User: This site poses a mixed chemical problem. Greasy side chains and a glycine lie on the target's helices, but lysine and glutamate sit beside them and polar loops border them, so a binder must bury carbon without stranding charge. The target is an anti-sigma factor antagonist from Bacillota, and the binder is a small helical protein.
Target sequence: MGFRKEIIEREGKPPIINLYGELDIYATQDFKNDSIELLKSSQDDLYLDFTNLDYIDSTGLGALISILKESQEIGKNIYLIEVNDRIRKLFKITQLEDMFKFIGEIDE
Starting binder sequence: DERRRRDDEDERRRRRDERFERLLAHFERALRKLERRLRDGGDDDDEEIRILRKILAQLAKQLRAVMQ

This is the structural model for those sequences.
Amino acid sequence: MGFRKEIIEREGKPPIINLYGELDIYATQDFKNDSIELLKSSQDDLYLDFTNLDYIDSTGLGALISILKESQEIGKNIYLIEVNDRIRKLFKITQLEDMFKFIGEIDE
Amino acid sequence: DERRRRDDEDERRRRRDERFERLLAHFERALRKLERRLRDGGDDDDEEIRILRKILAQLAKQLRAVMQ
């Protein structure tokens, strides 16, 4: 069950990347590069949807930090949608929770 | 003059990026060790787990600082 992502570009709305499966060392470089490319090419903030993401390891969390760094350099926000309790605990124990914006669902 | 100022800013950004990458590598390594110890049944009574949590907290603080 590897990792899969789906990029949803919407006219007049921020893009969304839907995440599926397990985000680990085998997937993180492509995920990071695609997310940063989307941030740079888009006119808007970026939404990452964790609804179907079952697992993330240290490299996946590192990719998120790299994506966050890029977003701050270009003045855009990143929102993490539907992060489950297990994954949310990783942000807490690493003291990264305050660096990211967590939301339950996209409104509109 | 403006070219020199832009070149200086580019060099500063590169050094910050290098520092960021080093911090991130240390963070990933420390977290990987913590995850392994927790998976092996460790808890907060384990001295290495306490040390790793302290290291991660310090690295997160340093990452915040370099990203500012």
How does the starting binder meet this surface?

Expert: With two helices. On helix 1, binder D17 forms a salt bridge with target K69, though target E73 puts a like charge nearby. Binder F20, L24, F27 and L31 pack along target S58, L61, G62, I65, S66, K69, T94 and L96, and binder E28 packs on target G62. On helix 2, binder A57 and A60 pack on target Q95, R64 hydrogen-bonds to the backbone of Q95 and packs on target M99, and M67 packs on target L68, K69 and M99. All of this, like every ranking that follows, is computed from predicted structures scored at the interface, not measured.

User: Take that design as the parent. What happens with D17E + F27Y + R64M?

Expert: This round is far inferior by the score, so the parent stays. Binder E17 loses the salt bridge to target K69 but remains near target E73. Y27 keeps target I65 and L96, drops L61, and gains a hydrogen bond to the backbone of T94. M64 still packs on target M99 but gives up its bond to the Q95 backbone. Repulsion without the compensating salt bridge may be part of the cost, though three swaps came together.

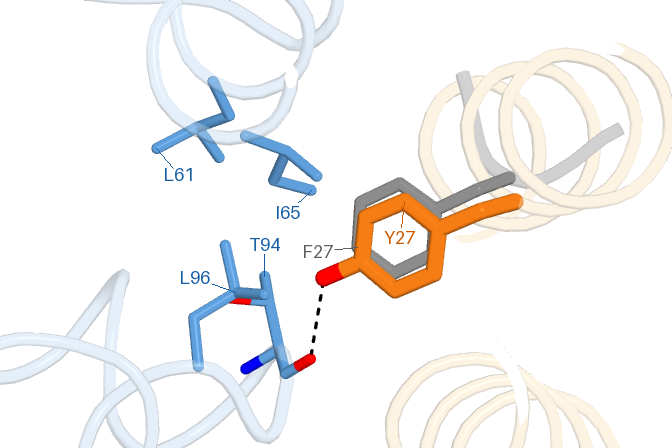
Binder F27Y with target L61, I65, T94 and L96; the old side chain is gray, the new one orange and the target's residues blue. In every panel, a dashed line is a polar contact in that particular model; a bond that most other predictions lack is treated as absent in the text.

User: And F20L + L24E + L34K + A60L on the same parent?

Expert: By the score, far inferior. The model finds no trustworthy placement for this variant, so its contacts can't be read. In the parent, binder F20 packs on target I65, S66 and K69, L24 on G62 and I65, and A60 on Q95, while L34 only grazes I93. One likely problem is L24E, which puts a charge against a greasy patch, but the round doesn't isolate it.

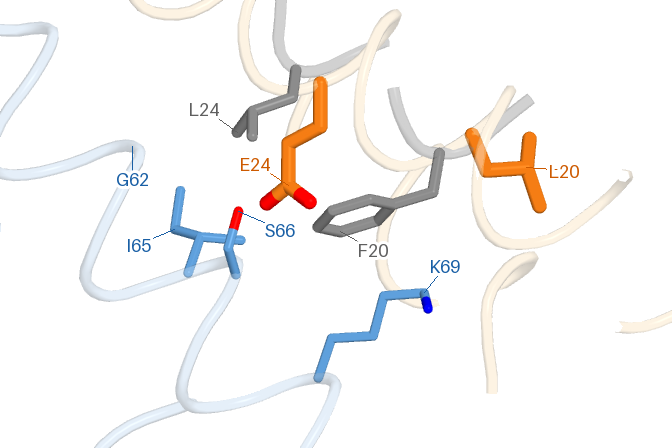
Binder F20L and L24E near target G62, I65, S66 and K69, with the variant laid onto the earlier design's pose.

User: What about E35M + L56I + A60I, again on the starting design?

Expert: It comes out level with the parent by the score, and the parent is kept. Binder E35, near the end of helix 1, only grazes the target; M35 packs on target D57 and L90. I56 brushes T94 and Q95, and I60 still packs on Q95. The backbone of binder R53 gains a hydrogen bond to Q95. Against that, F27 loses T94, A57 loses Q95, and R64 loses its bond to the Q95 backbone. Plausibly, the gains and losses cancel.

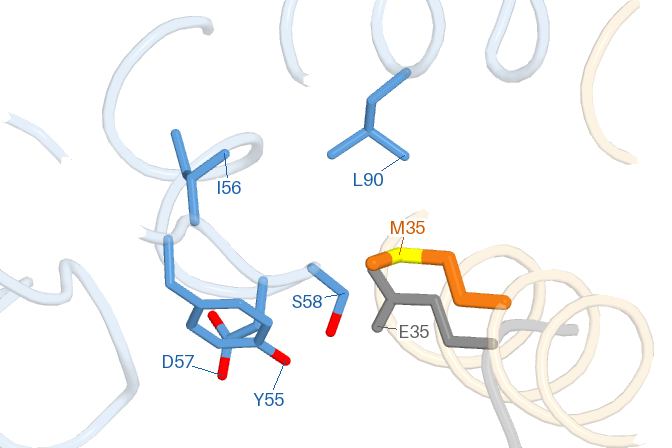
Binder E35M beside target Y55, I56, D57, S58 and L90.

User: Next, F20L + E28S + R53V?

Expert: Far inferior by the score, and the parent is unchanged. Again the model can't settle the variant against the target. The parent's F20 packs on target I65, S66 and K69, its E28 on G62, and its R53 merely skims I93. Leucine is smaller than phenylalanine and has no aromatic ring, so it may fill the F20 site less well. Whether that swap or a partner is to blame stays open.

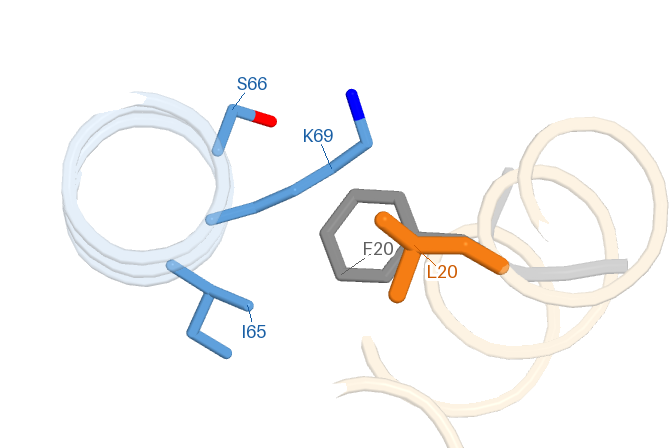
Binder F20L at target I65, S66 and K69.

User: Suppose the parent takes D17H + L24F + E28A.

Expert: The score puts that far below: an inferior round with no reliable pose. At stake are binder D17's salt bridge with target K69, L24's packing on G62 and I65, and E28's packing on G62. Histidine lacks aspartate's negative charge, so the pairing with K69 is probably lost. The bulkier F24 and the shortened A28 are also suspects, and nothing here separates them.

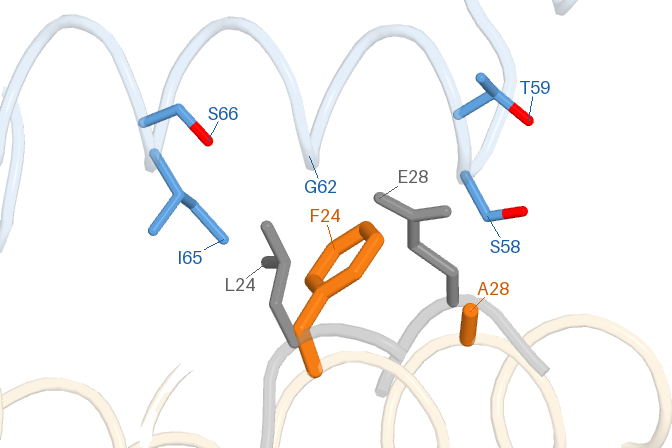
Binder L24F and E28A around target S58, T59, G62, I65 and S66.

User: How does D17Y + F20W + E28T + A57S do?

Expert: Far inferior by the score; the starting design remains the parent. No dependable contacts emerge for the four new side chains. They replace the K69 salt bridge at binder position 17, the packing on target I65, S66 and K69 at 20, the contact with G62 at 28, and the packing on Q95 at 57. Tryptophan is larger than phenylalanine and may not fit the space F20 fills, but that is only one candidate among four.

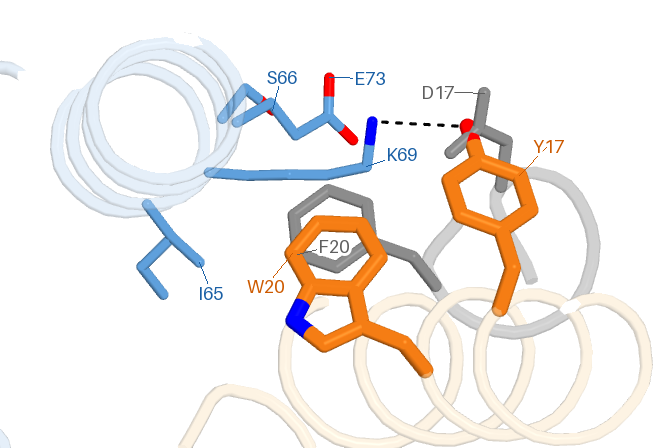
Binder F20W and D17Y with target I65, S66, K69 and E73.

User: Then D17Y + F27M + E28S?

Expert: Also far inferior by the score, with the pose unresolved. The parent's F27 sits mid-helix 1 and packs on target L61, I65, T94 and L96; methionine is still greasy but loses the aromatic ring. D17Y removes the negative charge that pairs with target K69, which is perhaps the clearer chemical loss. E28S changes the contact with target G62 as well, so the blame is shared.

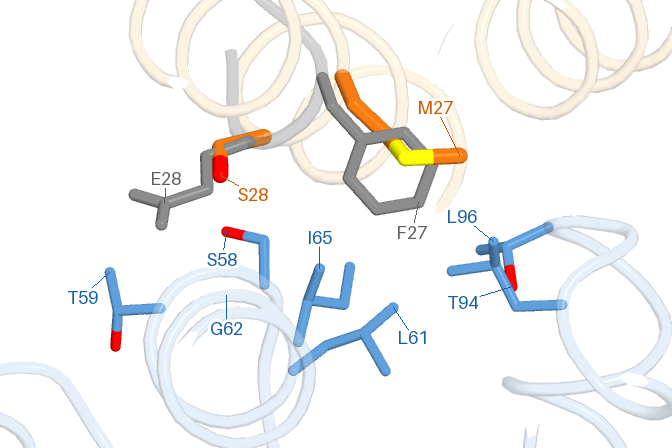
Binder F27M and E28S near target S58, T59, L61, G62, I65, T94 and L96.

User: What do E35I + L56Y + A60G give?

Expert: A far inferior result by the score, this time with contacts to read. Binder I35 packs only on target L90. Y56 and G60 hold no steady contact, and A57 loses target Q95. Binder L63 and M67 both gain packing on target I65, without rescuing the design. Glycine has no side chain to replace A60's packing on Q95, a likely contributor. The parent stands.

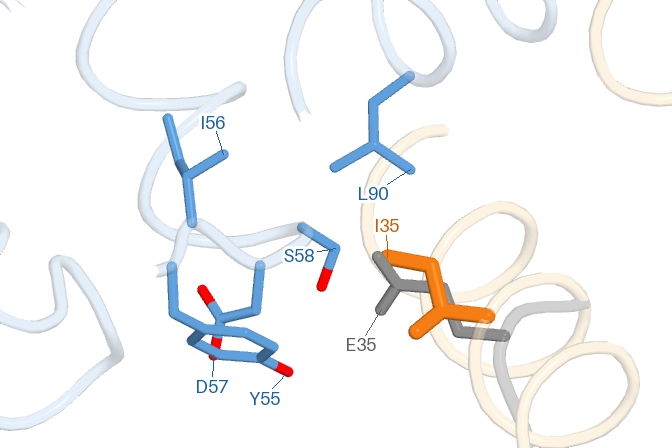
Binder E35I beside target Y55, I56, D57, S58 and L90.

User: Try L24H + L31F + L34I + A60F.

Expert: Far inferior by the score, and the model again gives no pose worth interpreting. In the parent, binder L24 packs on target G62 and I65, L31 on S58, L61 and T94, and A60 on Q95, with L34 just touching I93. The extra bulk of F31 and F60 may crowd the interface, but H24 also trades a greasy side chain for a polar one. The round can't rank these causes.

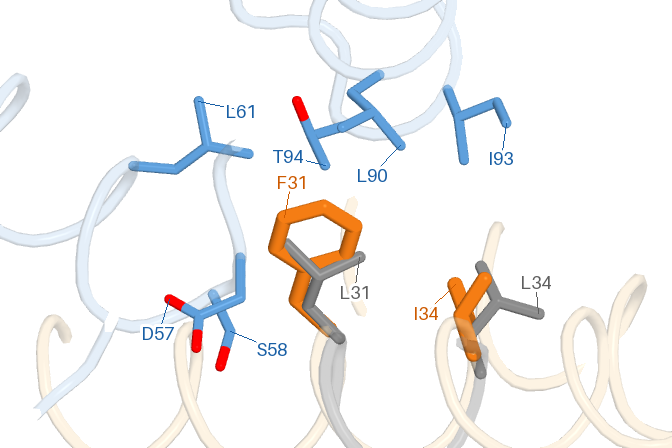
Binder L31F and L34I with target D57, S58, L61, L90, I93 and T94.

User: And R32V + E35M + A57W?

Expert: Level with the parent by the score, so nothing is carried forward. Binder M35 packs on target D57, S58 and L90, where E35 only grazed. V32 touches S58 lightly, and W57 packs on Q95 just as alanine did. Binder L34 gains T94, L38 gains I93, and R53 hydrogen-bonds to the I93 backbone. The losses are F27's contact with T94, R64's bond to the Q95 backbone and M67's packing on M99. The trade looks roughly even.

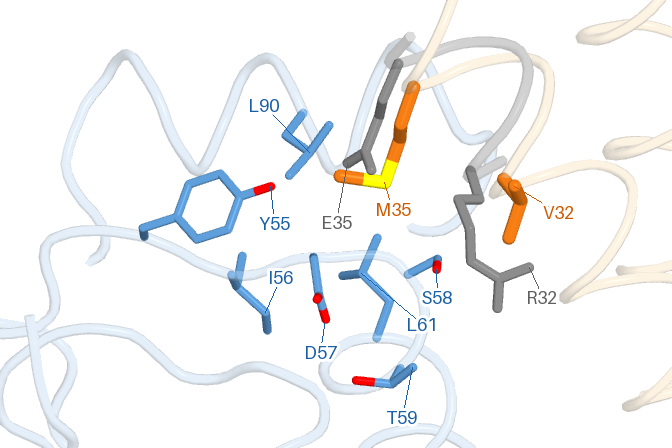
Binder E35M and R32V around target Y55, I56, D57, S58, T59, L61 and L90.

User: What about F20N + E28D + L31I + M67R?

Expert: By the score this is far inferior, without a believable placement. The parent's M67, on helix 2, packs on target L68, K69 and M99. Arginine there would bring a positive charge toward K69, a plausible source of repulsion. Yet N20 also swaps an aromatic ring for a polar group, and D28 and I31 alter two more contact positions, so the cause is unresolved.

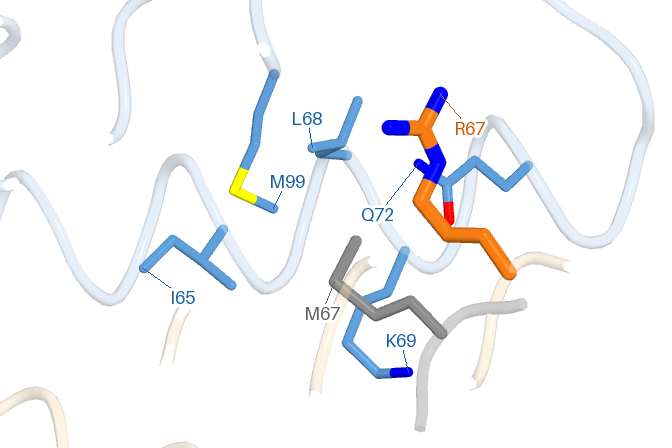
Binder M67R near target I65, L68, K69, Q72 and M99.

User: Now R13K + E35F + R53Q + A60V, still on the starting design.

Expert: This one is superior by the score and becomes the new parent. Binder F35 packs on target D57, S58, L61, L90 and T94, where E35 barely reached. K13 forms a salt bridge with target E73, despite the like charge of K69 nearby. Q53 hydrogen-bonds to the I93 backbone, and V60 adds M99 to its packing on Q95. Binder L34 and L56 also gain T94, and L56 gains Q95. F27 loses T94, and R64 loses its bond to the Q95 backbone. Replacing a charge with a large greasy ring at 35 likely helps, but the four swaps share the credit.

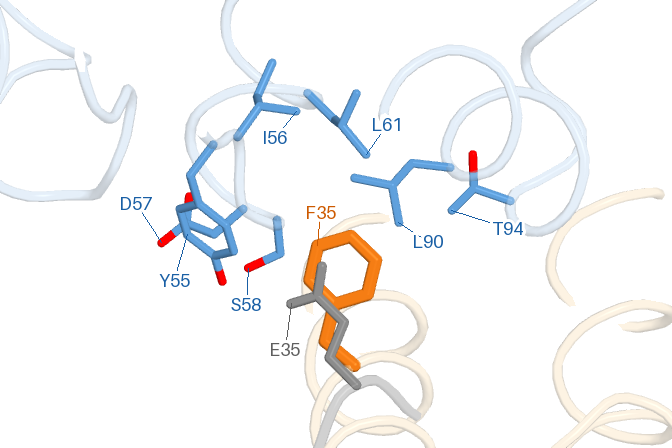
Binder E35F with target Y55, I56, D57, S58, L61, L90 and T94.

User: From that new parent, what does D1S + H26Q + L31A do?

Expert: It is superior by the score again, so these three swaps join the previous four in the parent. The contacts don't fully explain why. Positions 1 and 26 touch nothing steadily before or after, and binder A31 keeps target S58 while giving up L61 and T94. Elsewhere, L24 regains G62, F27 regains T94, and the backbone of E28 hydrogen-bonds to S58. L34 loses T94, F35 loses S58 and L56 loses Q95. Perhaps the smaller alanine lets its neighbors settle closer.

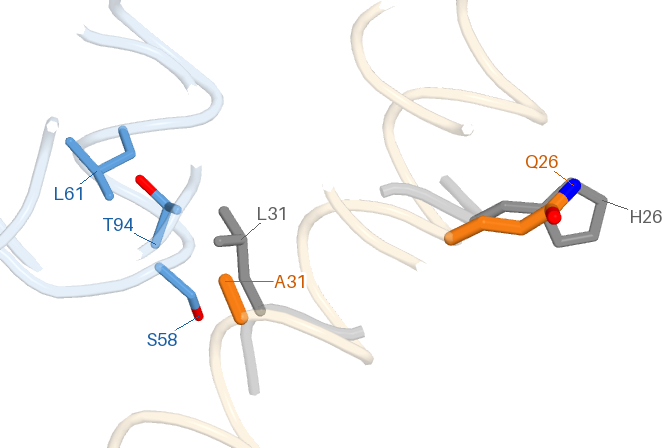
Binder L31A and H26Q near target S58, L61 and T94.

User: On this parent, how about K13E + Q53E + L56V + R64K?

Expert: The two are level by the score, and the parent is kept. Binder E13 loses the salt bridge with target E73, as expected when both are negative, and E53 makes no steady contact. V56 still packs on T94. K64 keeps M99 and adds a salt bridge with target D98. F35 gains S58 but loses D57, V60 gains L96, A31 loses S58 and A57 loses Q95.

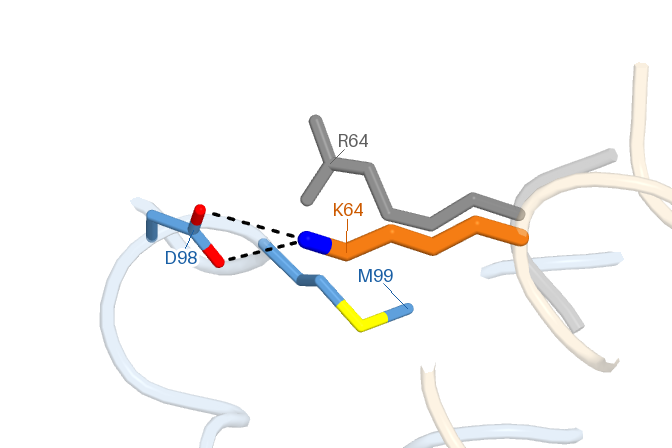
Binder R64K beside target D98 and M99.

User: Next, F27K + F35D + V60T + M67N?

Expert: Far inferior by the score. Binder K27 bonds to the T94 backbone and still packs on target L96, but loses I65. D35 has no steady contact, where F35 packed on D57, L61, L90, I93 and T94. T60 bonds to the Q95 backbone and keeps M99; N67 bonds to Q72 and keeps only K69 of its former packing. L56 gains Q95, while E28's backbone bond to S58 and A31's packing there disappear. Polar groups replacing greasy ones at four contact positions probably cost too much burial.

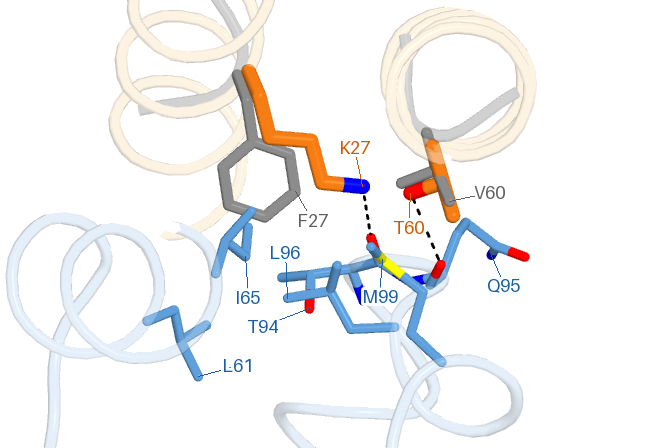
Binder F27K and V60T with target L61, I65, T94, Q95, L96 and M99.

User: And F20T + A57T + M67E?

Expert: Inferior by the score, though not as drastically, and the parent stays. Binder T20 only grazes target K69, losing I65 and S66. T57 hydrogen-bonds to Q95. E67 forms a salt bridge with K69 and packs on Q72, but drops L68 and M99. F35 gains S58, and L63 gains I65 plus a backbone hydrogen bond to K69. D17 loses its own K69 salt bridge, and L24 loses G62. The new polar contacts seem not to repay the lost greasy packing.

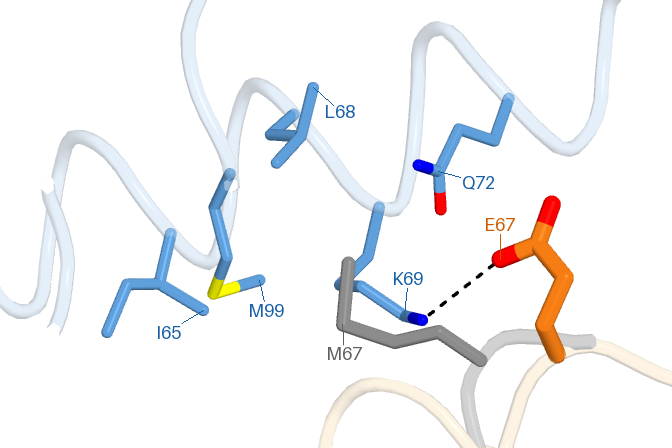
Binder M67E around target I65, L68, K69, Q72 and M99.

User: What does K13E + Q53Y + L56I change?

Expert: Very little: by the score it is level with the parent, which is retained. Binder E13 again loses the salt bridge with target E73. Y53 packs on I93, which Q53 barely brushes, and I56 holds T94 as leucine did. F35 gains S58 but loses D57, and A31 loses S58. The aromatic ring at 53 may offset the lost charge pair.

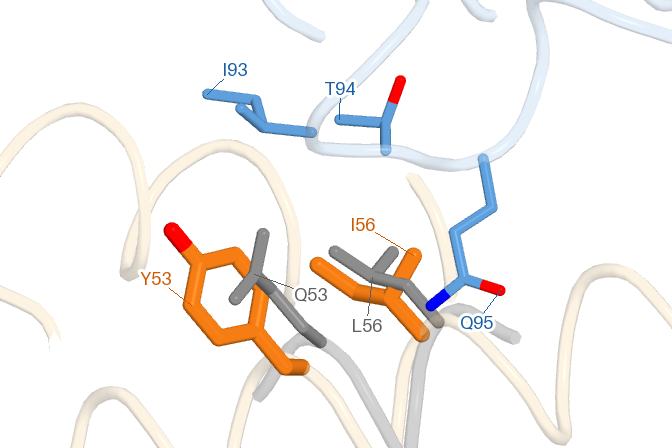
Binder L56I and Q53Y near target I93, T94 and Q95.

User: Then K13F + E28H + F35Y + Q53Y?

Expert: Inferior by the score. Binder F13 finds no steady contact. H28 hydrogen-bonds to target S58 and packs on T59, but loses G62. Y35 keeps D57, L90 and T94 and gains S58, yet gives up L61 and I93. Y53 packs on I93, and A31 loses S58. Tyrosine's added polar group may suit the greasy surroundings of position 35 less well, but the other swaps could also contribute.

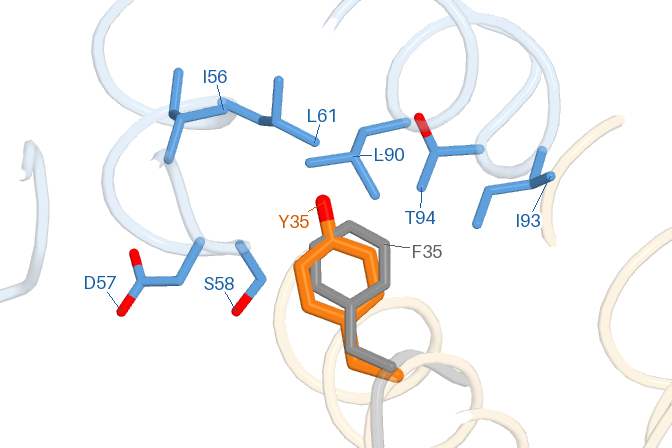
Binder F35Y with target I56, D57, S58, L61, L90, I93 and T94.

User: What about F27Y + R32K + Q53E + R64Q on the same parent?

Expert: Level by the score, so the parent doesn't change. Binder Y27 keeps target I65 and L96 and hydrogen-bonds to T94, both backbone and side chain. K32 still grazes S58, E53 still skims I93 and Q95, and Q64 still packs on M99. Tyrosine keeps the aromatic ring, which probably preserves much of the packing.

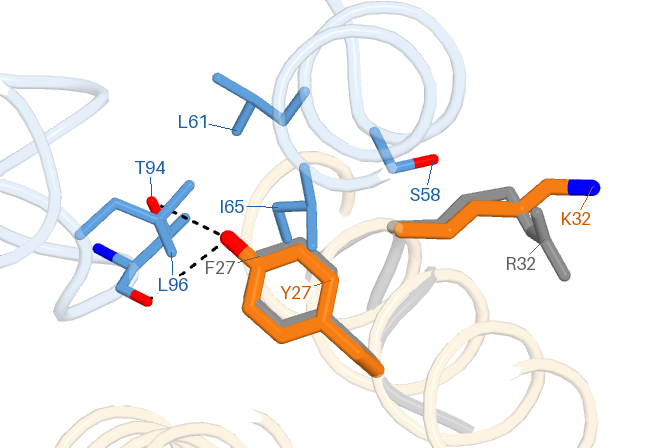
Binder F27Y and R32K near target S58, L61, I65, T94 and L96.

User: Which design stands as the best overall?

Expert: The parent from the D1S + H26Q + L31A round, which also carries R13K + E35F + R53Q + A60V. It is superior to the starting design by the score, and its predicted interface is confident. Whether it really binds is unknown.
Best design sequence: SERRRRDDEDERKRRRDERFERLLAQFERAARKLFRRLRDGGDDDDEEIRILQKILAQLVKQLRAVMQ

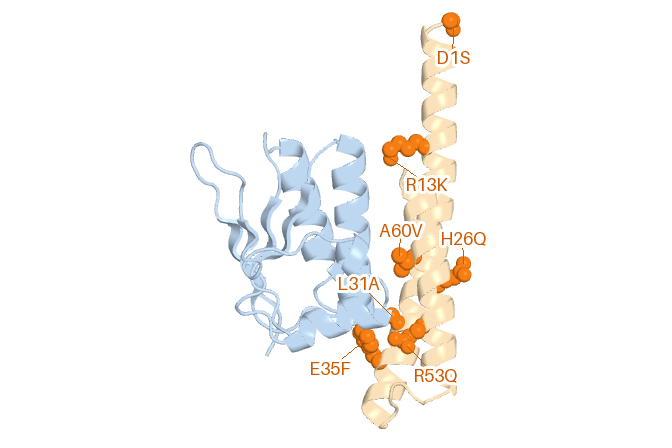
The whole complex, target pale blue and binder pale orange, with the side chains that differ from the start as orange spheres.

User: So what does this target want from a binder?

Expert: The predictions favor a greasy stripe along helix 1. Phenylalanine at binder 20 covers target I65, S66 and K69, and leucine at 24 covers G62 and I65; every replacement tried at either position sits in a losing round, always with partners. Position 27 wants an aromatic ring: tyrosine appears in one level round and one far inferior one, while methionine and lysine appear only in losing rounds. At 35, phenylalanine reaches the most target residues, methionine is tolerated in place of the original glutamate, and aspartate is best avoided. Small alanine at 31 belongs to a superior round.

Charge matters at the edges. Keep aspartate at 17 opposite target K69, and glutamate at 28 near S58, T59 and G62; their replacements appear only in losing rounds, though never alone. On helix 2, the predictions favor greasy methionine at 67 against L68, K69 and M99, and modest valine at 60 against Q95 and M99; glycine and threonine at 60 appear only in losing rounds.

Other positions are more forgiving. Position 13 does without its salt bridge in two level rounds, 53 accepts several side chains, 56 accepts valine or isoleucine, and 64 accepts lysine or glutamine against M99. Above all, avoid trading the central greasy contacts for polar ones: a new hydrogen bond or salt bridge doesn't reliably make up for lost packing here.